# An exposed strand on a mycobacterial transposase domain

Look first at a histidine, midway along an exposed β-strand, where a binder can meet both its backbone and its ring. It belongs to our target, the transposase IS200-like domain-containing protein from Mycobacterium branderi.

The target sequence: MWSLGLHLVWSLKYRRAILGGRVAARCGELLVGIADEHGWQIVAKDVMPDHVDLLVRVGPADAPASVVRAFKGHTARVLRHEFP

The starting minibinder, 86 residues long: MKSKKEILRKFSEILRENGFKVVLEDEDDGIVRAEKEIDGDNIKIEATYEDDDGLTIIVTAPFPKKDIRDEIQEIIELFLAIVKED

Here is the predicted structure of the unmutated complex.
């Protein structure tokens, strides 16, 4: 079985209160949880106040756009709830 | 302030300067796609920019070696710098 390397970057344009350390740490936890749920392997992650940078190994059936939506959508929803 | 059109043109310039073939530049929908073959691997970059959502970059490759990752990271950092410069 071969795997696909995806390097995903998305910017945070919404002016939510992103508090650096606490929000970044929680975002990192969420990214790990999403990867575990889908069977994806995070090779590297870097959560900055203004963007997320993620290198992940996925399967051949995983569409790149669907992978980024899973990470971006879930993290946005949970962080919005936990850091209003 | 840069328009979405100007931002996409700058993305395309960076990609071409780094040896990528730009296969789609859709300024209305905010999408640039480019490809480059490195050591037999086809590296695909898709960058989208939207006023409400900002920058999203997807790089698709068979898991690349470190020096290829570093080259891609430099391109990503240039894209991020462009969108930070109002």
């Amino acid at each position: 079985m071969w795997s696909l390397g995806l390097h995903l970057v998305w910017s945070l344009k919404y002016r939510r209160a992103i508090l650096g350390g606490r929000v970044a740490a929680r975002c990192g936890e969420l990214l790990v949880g999403i990867a575990d749920e889908h069977g994806w392997q995070i090779v590297a992650k870097d959560v900055m106040p203004d963007h997320v940078d993620l290198l992940v190994r996925v399967g051949p059936a995983d569409a790149p756009a669907s992978v980024v939506r899973a990470f971006k959508g879930h993290t946005a929803r949970v962080l919005r709830h936990e850091f209003p | 302030m840069k328009s979405k059109k100007e931002i996409l043109r700058k993305f395309s310039e960076i990609l071409r300067e780094n040896g990528f073939k730009v296969v789609l530049e859709d300024e209305d929908d905010g999408i640039v796609r480019a490809e480059k073959e490195i050591d037999g691997d086809n590296i695909k970059i898709e960058a989208t920019y939207e006023d409400d959502d900002g920058l999203t970059i997807i790089v698709t490759a068979p898991f690349p070696k470190k020096d290829i990752r570093d080259e891609i990271q430099e391109i990503i950092e240039l894209f991020l710098a462009i969108v930070k410069e109002d």

Every structure here is a model, and every outcome is computed from those models rather than measured.

That histidine is the target's H7. The binder's fourth strand pairs with the target backbone at G5, H7, V9 and S11, while its second helix lies across H7, V9 and H51. We edit the binder and compare each variant with the incumbent, the best design so far.

## Along the paired strands

Y49->L + V59->L gives a poorer predicted binder, so the starting design stays. Leucine 59 pairs with and rests against target H7 just as valine did, and position 49 has no steady contact either way. Binder E50 replaces binder D53 in a salt bridge to target K72. Valine's greater preference for strands may matter, though the edits are not separated.

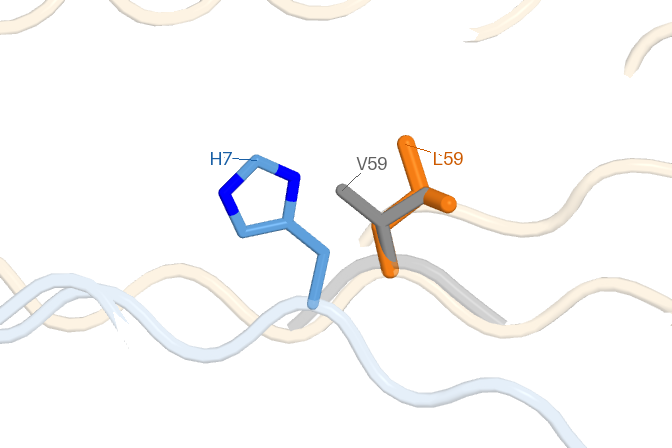
V59->L beside target H7, with the old side chain gray, the new one orange and target residues blue. Each close-up shows one of several predicted models, with close polar atoms joined by dashes; the text goes by what most predictions agree on, which may be fewer bonds.

T56->Q + K84->R is a better predicted binder and becomes the incumbent. Glutamine keeps threonine's hydrogen bond to target K72 and also lies against target V68, while arginine preserves the salt bridge to target D50. Glutamine's extra reach plausibly helps, but either edit could contribute.

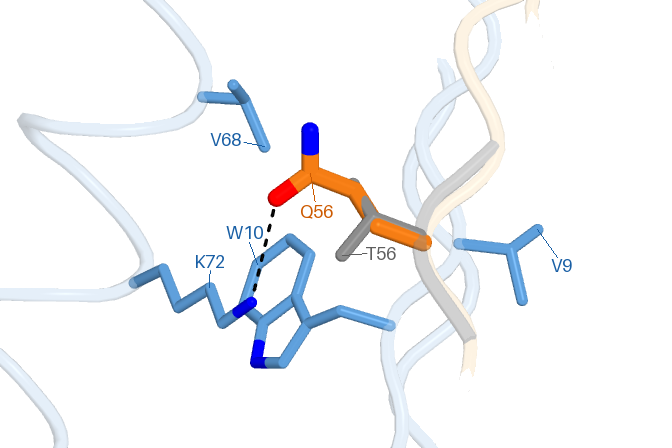
T56->Q among target V9, W10, V68 and K72.

With M1->H + A61->M we get a better predicted binder, and both edits carry forward. Position 1 has no steady contact, and methionine 61 keeps alanine's backbone pairing with target G5. The contacts don't explain this gain.

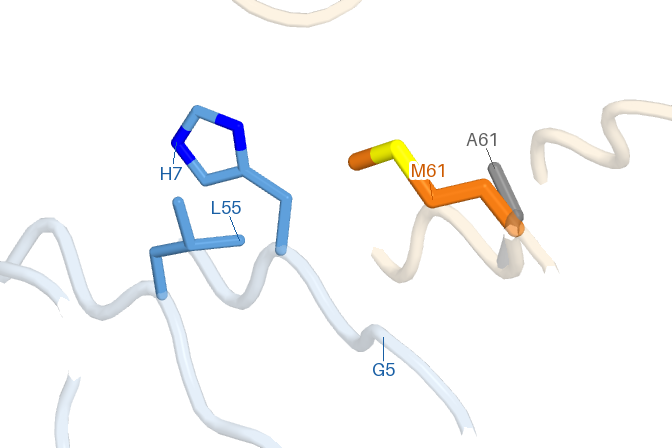
A61->M near target G5, H7 and L55.

## The flanking helix and loops

P64->L + L80->S makes a poorer predicted binder. Leucine 64 adds target L55 to proline's contacts with G5 and R57. Serine 80, however, gives up the packing on target H51, and binder R84 loses its salt bridge to target D50. A loosened helix may outweigh the loop's new contact.

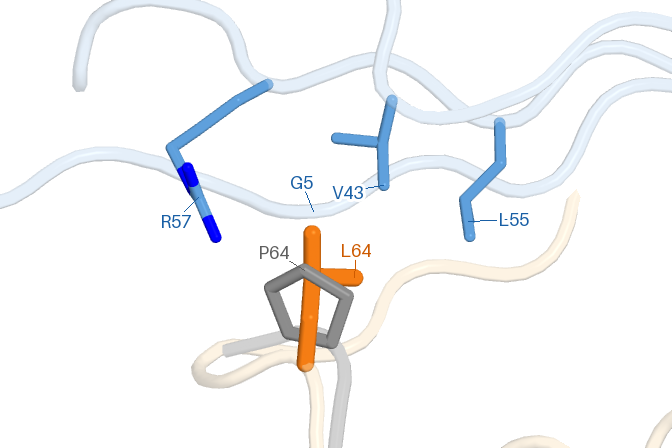
P64->L with target G5, V43, L55 and R57.

V59->Q + M61->L is a far poorer predicted binder. Both positions keep their backbone pairing. Glutamine gains a hydrogen bond to target H7, while binder Q73 loses its own, so the new polar group may simply displace an existing partner.

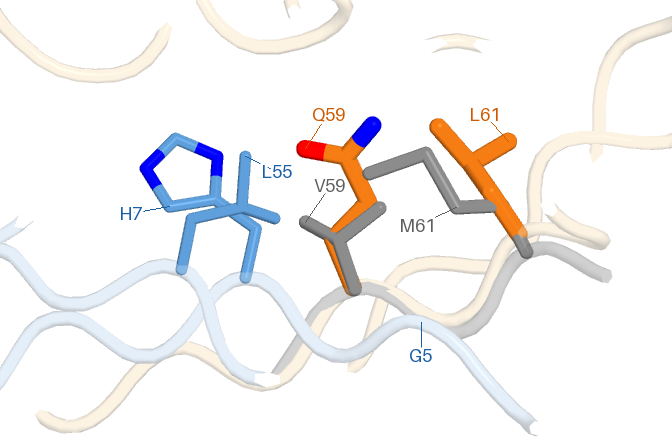
V59->Q + M61->L opposite target G5, H7 and L55.

D53->F + L55->E + R69->L also yields a far poorer predicted binder. Phenylalanine trades the salt bridge with target K72 for a backbone hydrogen bond and packing on K72 and A76. Glutamate adds a hydrogen bond to target S11, and position 69 still touches target L55. Yet binder I57 slips off target V9, and binder Q73 loses its hydrogen bonds, suggesting a disturbed centre.

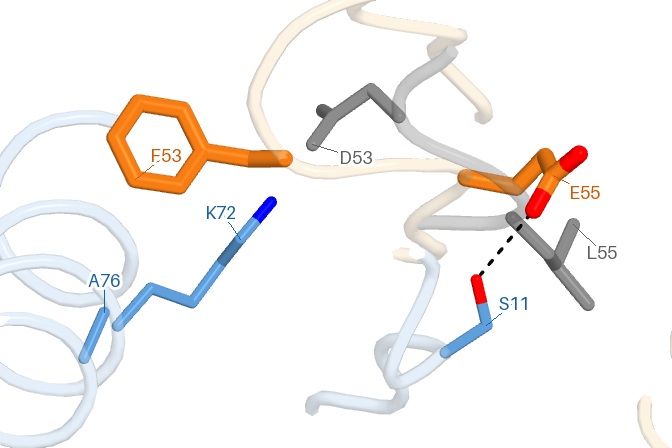
D53->F + L55->E near target S11, K72 and A76.

D51->P + Q73->R leaves predicted binding about the same, and the incumbent stays. Proline drops a backbone hydrogen bond to target K13. Arginine only grazes target H7 and D53, where glutamine made hydrogen bonds. Those bonds appear dispensable here.

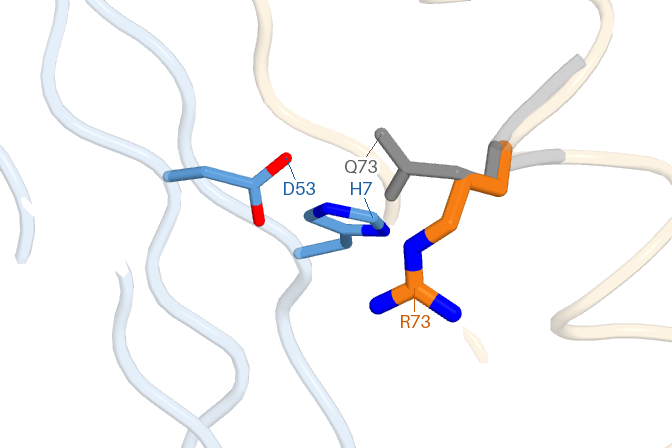
Q73->R beside target H7 and D53.

## Around the target's V9 and the ends of the strand

Q56->G + I57->F produces a far poorer predicted binder. Phenylalanine retains isoleucine's pairing and packing with target V9, but glycine abandons target V68 and K72. Glycine also makes a strand more flexible, a plausible added cost.

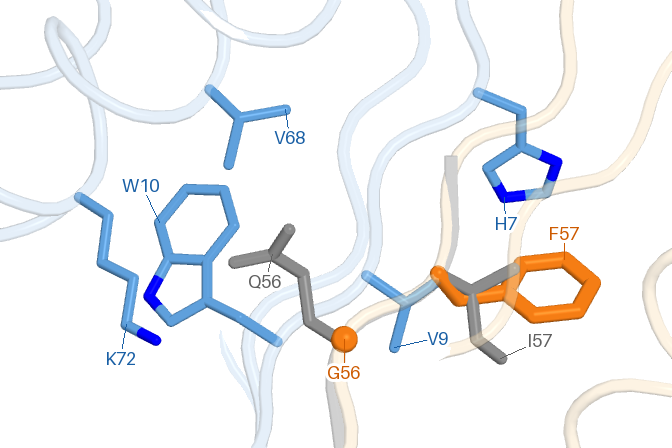
Q56->G + I57->F among target H7, V9, W10, V68 and K72.

E50->N + M61->V + P62->L comes out a poorer predicted binder. Valine still pairs with target G5, and leucine settles against target L4, which proline only brushed. Asparagine loses a faint contact with target K13, and binder D53 loses its salt bridge to target K72, one possible cause.

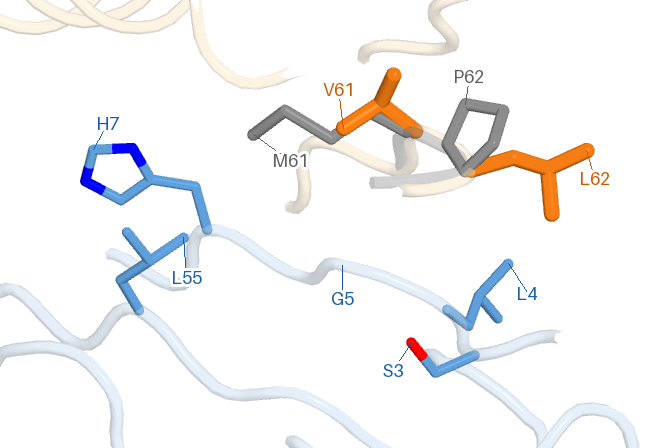
M61->V + P62->L along target S3, L4, G5 and H7.

I57->W + Q73->R is about as good a predicted binder as the incumbent, which stays. Tryptophan keeps the contacts with target V9 and adds packing and a hydrogen bond to H7, though binder I76 leaves that ring. Arginine exchanges glutamine's hydrogen bonds for salt bridges to target D46 and D53. A large ring evidently can fit at 57, with no net benefit in this pairing.

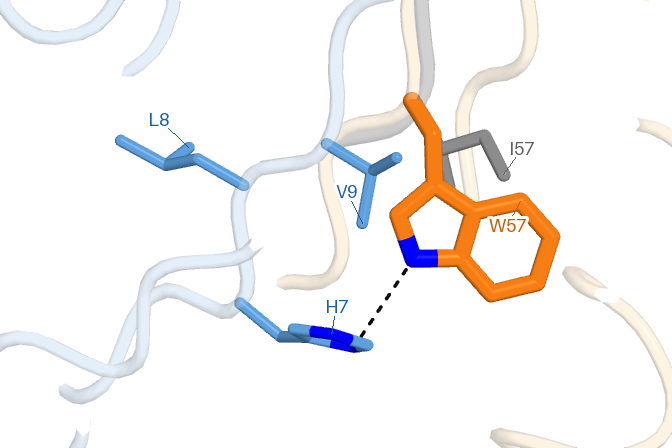
I57->W beside target H7, L8 and V9.

E25->K + D51->P makes no appreciable difference to predicted binding, and neither edit is kept. Position 25 has no steady target contact, and proline again forfeits the backbone hydrogen bond to target K13, which seems to matter little.

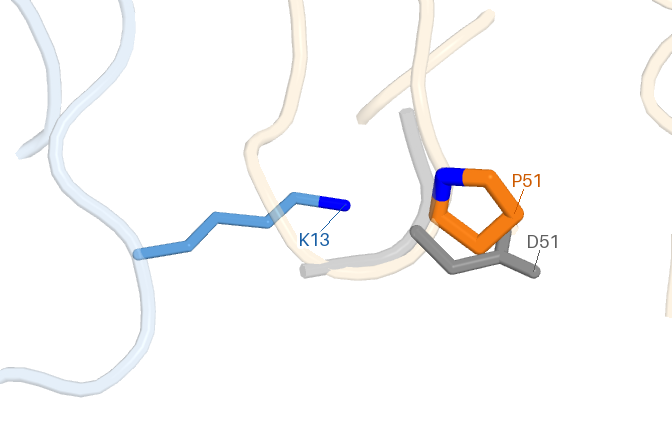
D51->P next to target K13.

I57->T + F63->L gives a poorer predicted binder. Threonine keeps its backbone pairing but no longer packs on target V9. Leucine 63 touches target G5, L55 and R57, whereas phenylalanine touched W2. Position 57 probably needs more nonpolar surface than threonine offers.

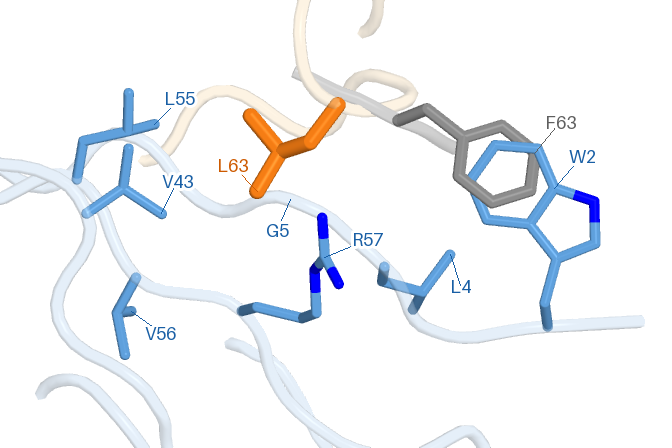
F63->L among target W2, G5, V43, L55 and R57.

D51->W + V59->N + I76->Y is a far poorer predicted binder. Tryptophan loses the bond to target K13 and finds no steady partner. Asparagine keeps valine's contacts with target H7, but tyrosine shifts from H7 toward H51 while staying on V9. The histidine may miss its nonpolar neighbours.

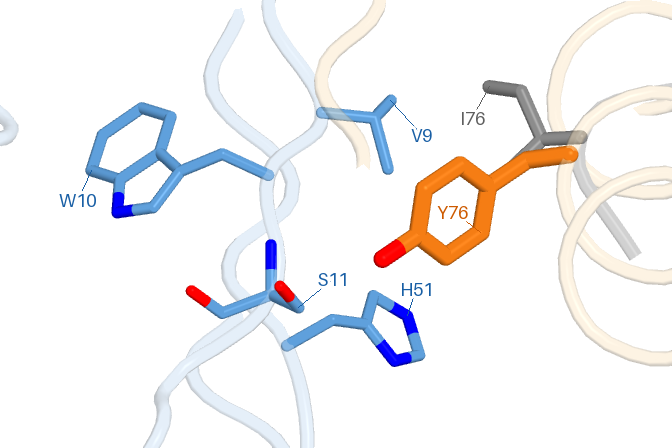
I76->Y near target V9, W10, S11 and H51, with the old binder laid onto the new pose.

Q56->W + I76->T likewise makes a far poorer predicted binder. Tryptophan spreads over target W10, V68 and K72 but loses the hydrogen bond to that lysine. Threonine keeps target V9 and lets go of H7, and binder Q73 loses its hydrogen bonds. Extra bulk at 56 apparently cannot offset these losses.

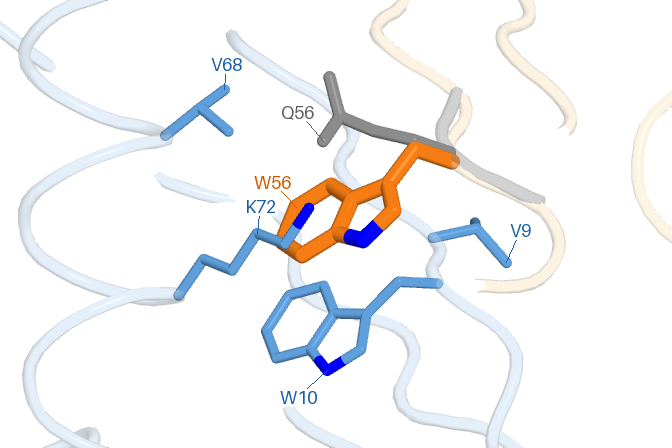
Q56->W among target V9, W10, V68 and K72.

## The two faces of the binder's strand

L8->I + T60->V + P64->I is a better predicted binder, and all three edits enter the incumbent. Position 8 has no steady target contact. Valine 60 keeps target L4 and L6 and adds target P64; a methyl in place of a hydroxyl should suit that nonpolar patch. Isoleucine 64 adds target L55, as leucine did earlier. Binder M61 now rests on target H7, while binder Q73 loses its bond there. We cannot credit any single edit.

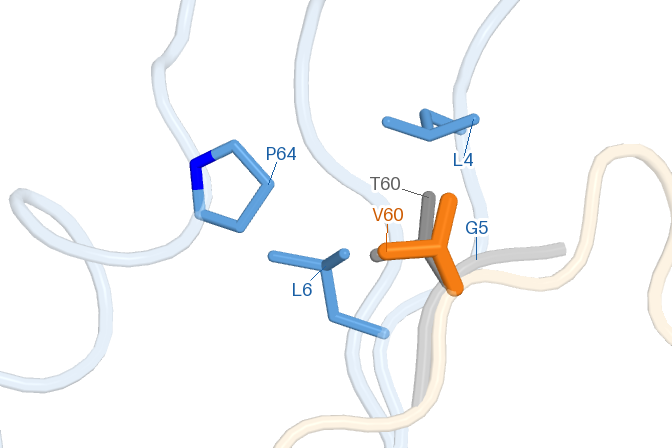
T60->V against target L4, G5, L6 and P64.

G54->S + V59->R + F63->W yields a far poorer predicted binder. Serine, like glycine, only grazes target S11. Arginine adds a hydrogen bond to target H7, and tryptophan gains packing on target G5, V43, L55 and R57, but the salt bridge from binder D53 to target K72 disappears. Again a polar residue at 59 accompanies a large drop, perhaps because it fits poorly at the centre of the interface.

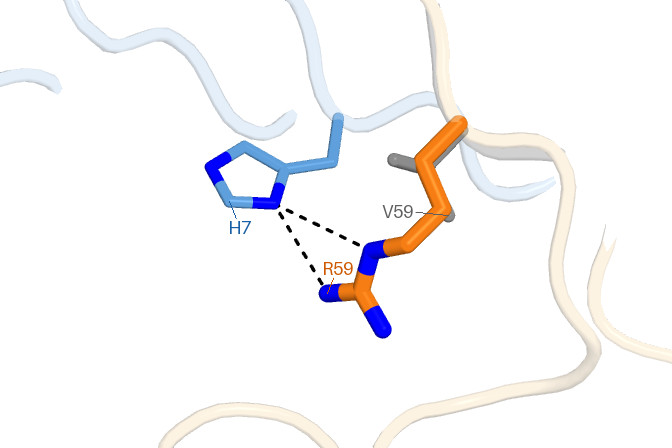
V59->R beside target H7.

G54->A + L55->A + Q56->M is a poorer predicted binder. Position 54 still only brushes target S11, and alanine 55 stays paired with S11 but with less hydrogen bonding. Methionine packs on target V9, W10 and V68, yet target K72 loses both its hydrogen bond from 56 and its salt bridge from binder D53. Those polar losses may outweigh the packing.

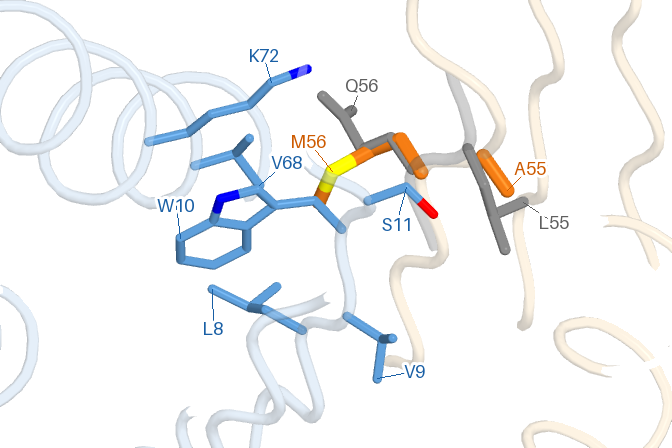
L55->A + Q56->M near target V9, W10, S11, V68 and K72.

## The interface as a whole

The best design carries M1->H + L8->I + T56->Q + T60->V + A61->M + P64->I + K84->R. It is a far better predicted binder than the start, with a confidently modelled interface.

Its sequence: HKSKKEIIRKFSEILRENGFKVVLEDEDDGIVRAEKEIDGDNIKIEATYEDDDGLQIIVVMPFIKKDIRDEIQEIIELFLAIVRED

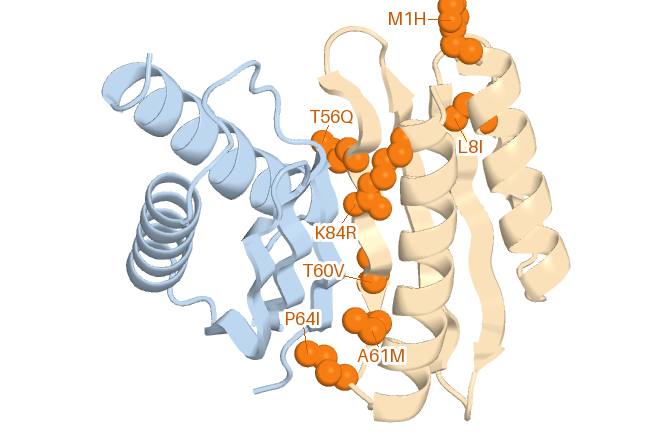
The final complex, with the target pale blue, the binder pale orange and side chains that differ from the start as orange spheres.

What does this target want? Edits came in groups, so each preference is an inference. The predictions favor a strand paired through binder positions 55, 57, 59 and 61 with target S11, V9, H7 and G5. On one face, they favor valine at 59 and isoleucine at 76 against target H7, a sizeable nonpolar residue at 57 against target V9, and methionine at 61. On the other, binder I58 and V60 cover the nonpolar patch of target L4, L6, L8, P64 and V68.

Around that core, they favor aspartate at 53 and glutamine at 56 for target K72, isoleucine at 64 against target L55, leucine at 80 against target H51, and a positive charge at 84 for target D50. Binder positions 51 and 73 look more forgiving.

They argue against polar residues at 59, glycine at 56, small polar residues at 57, 76 or 80, and giving up the polar partners of target K72 for extra packing.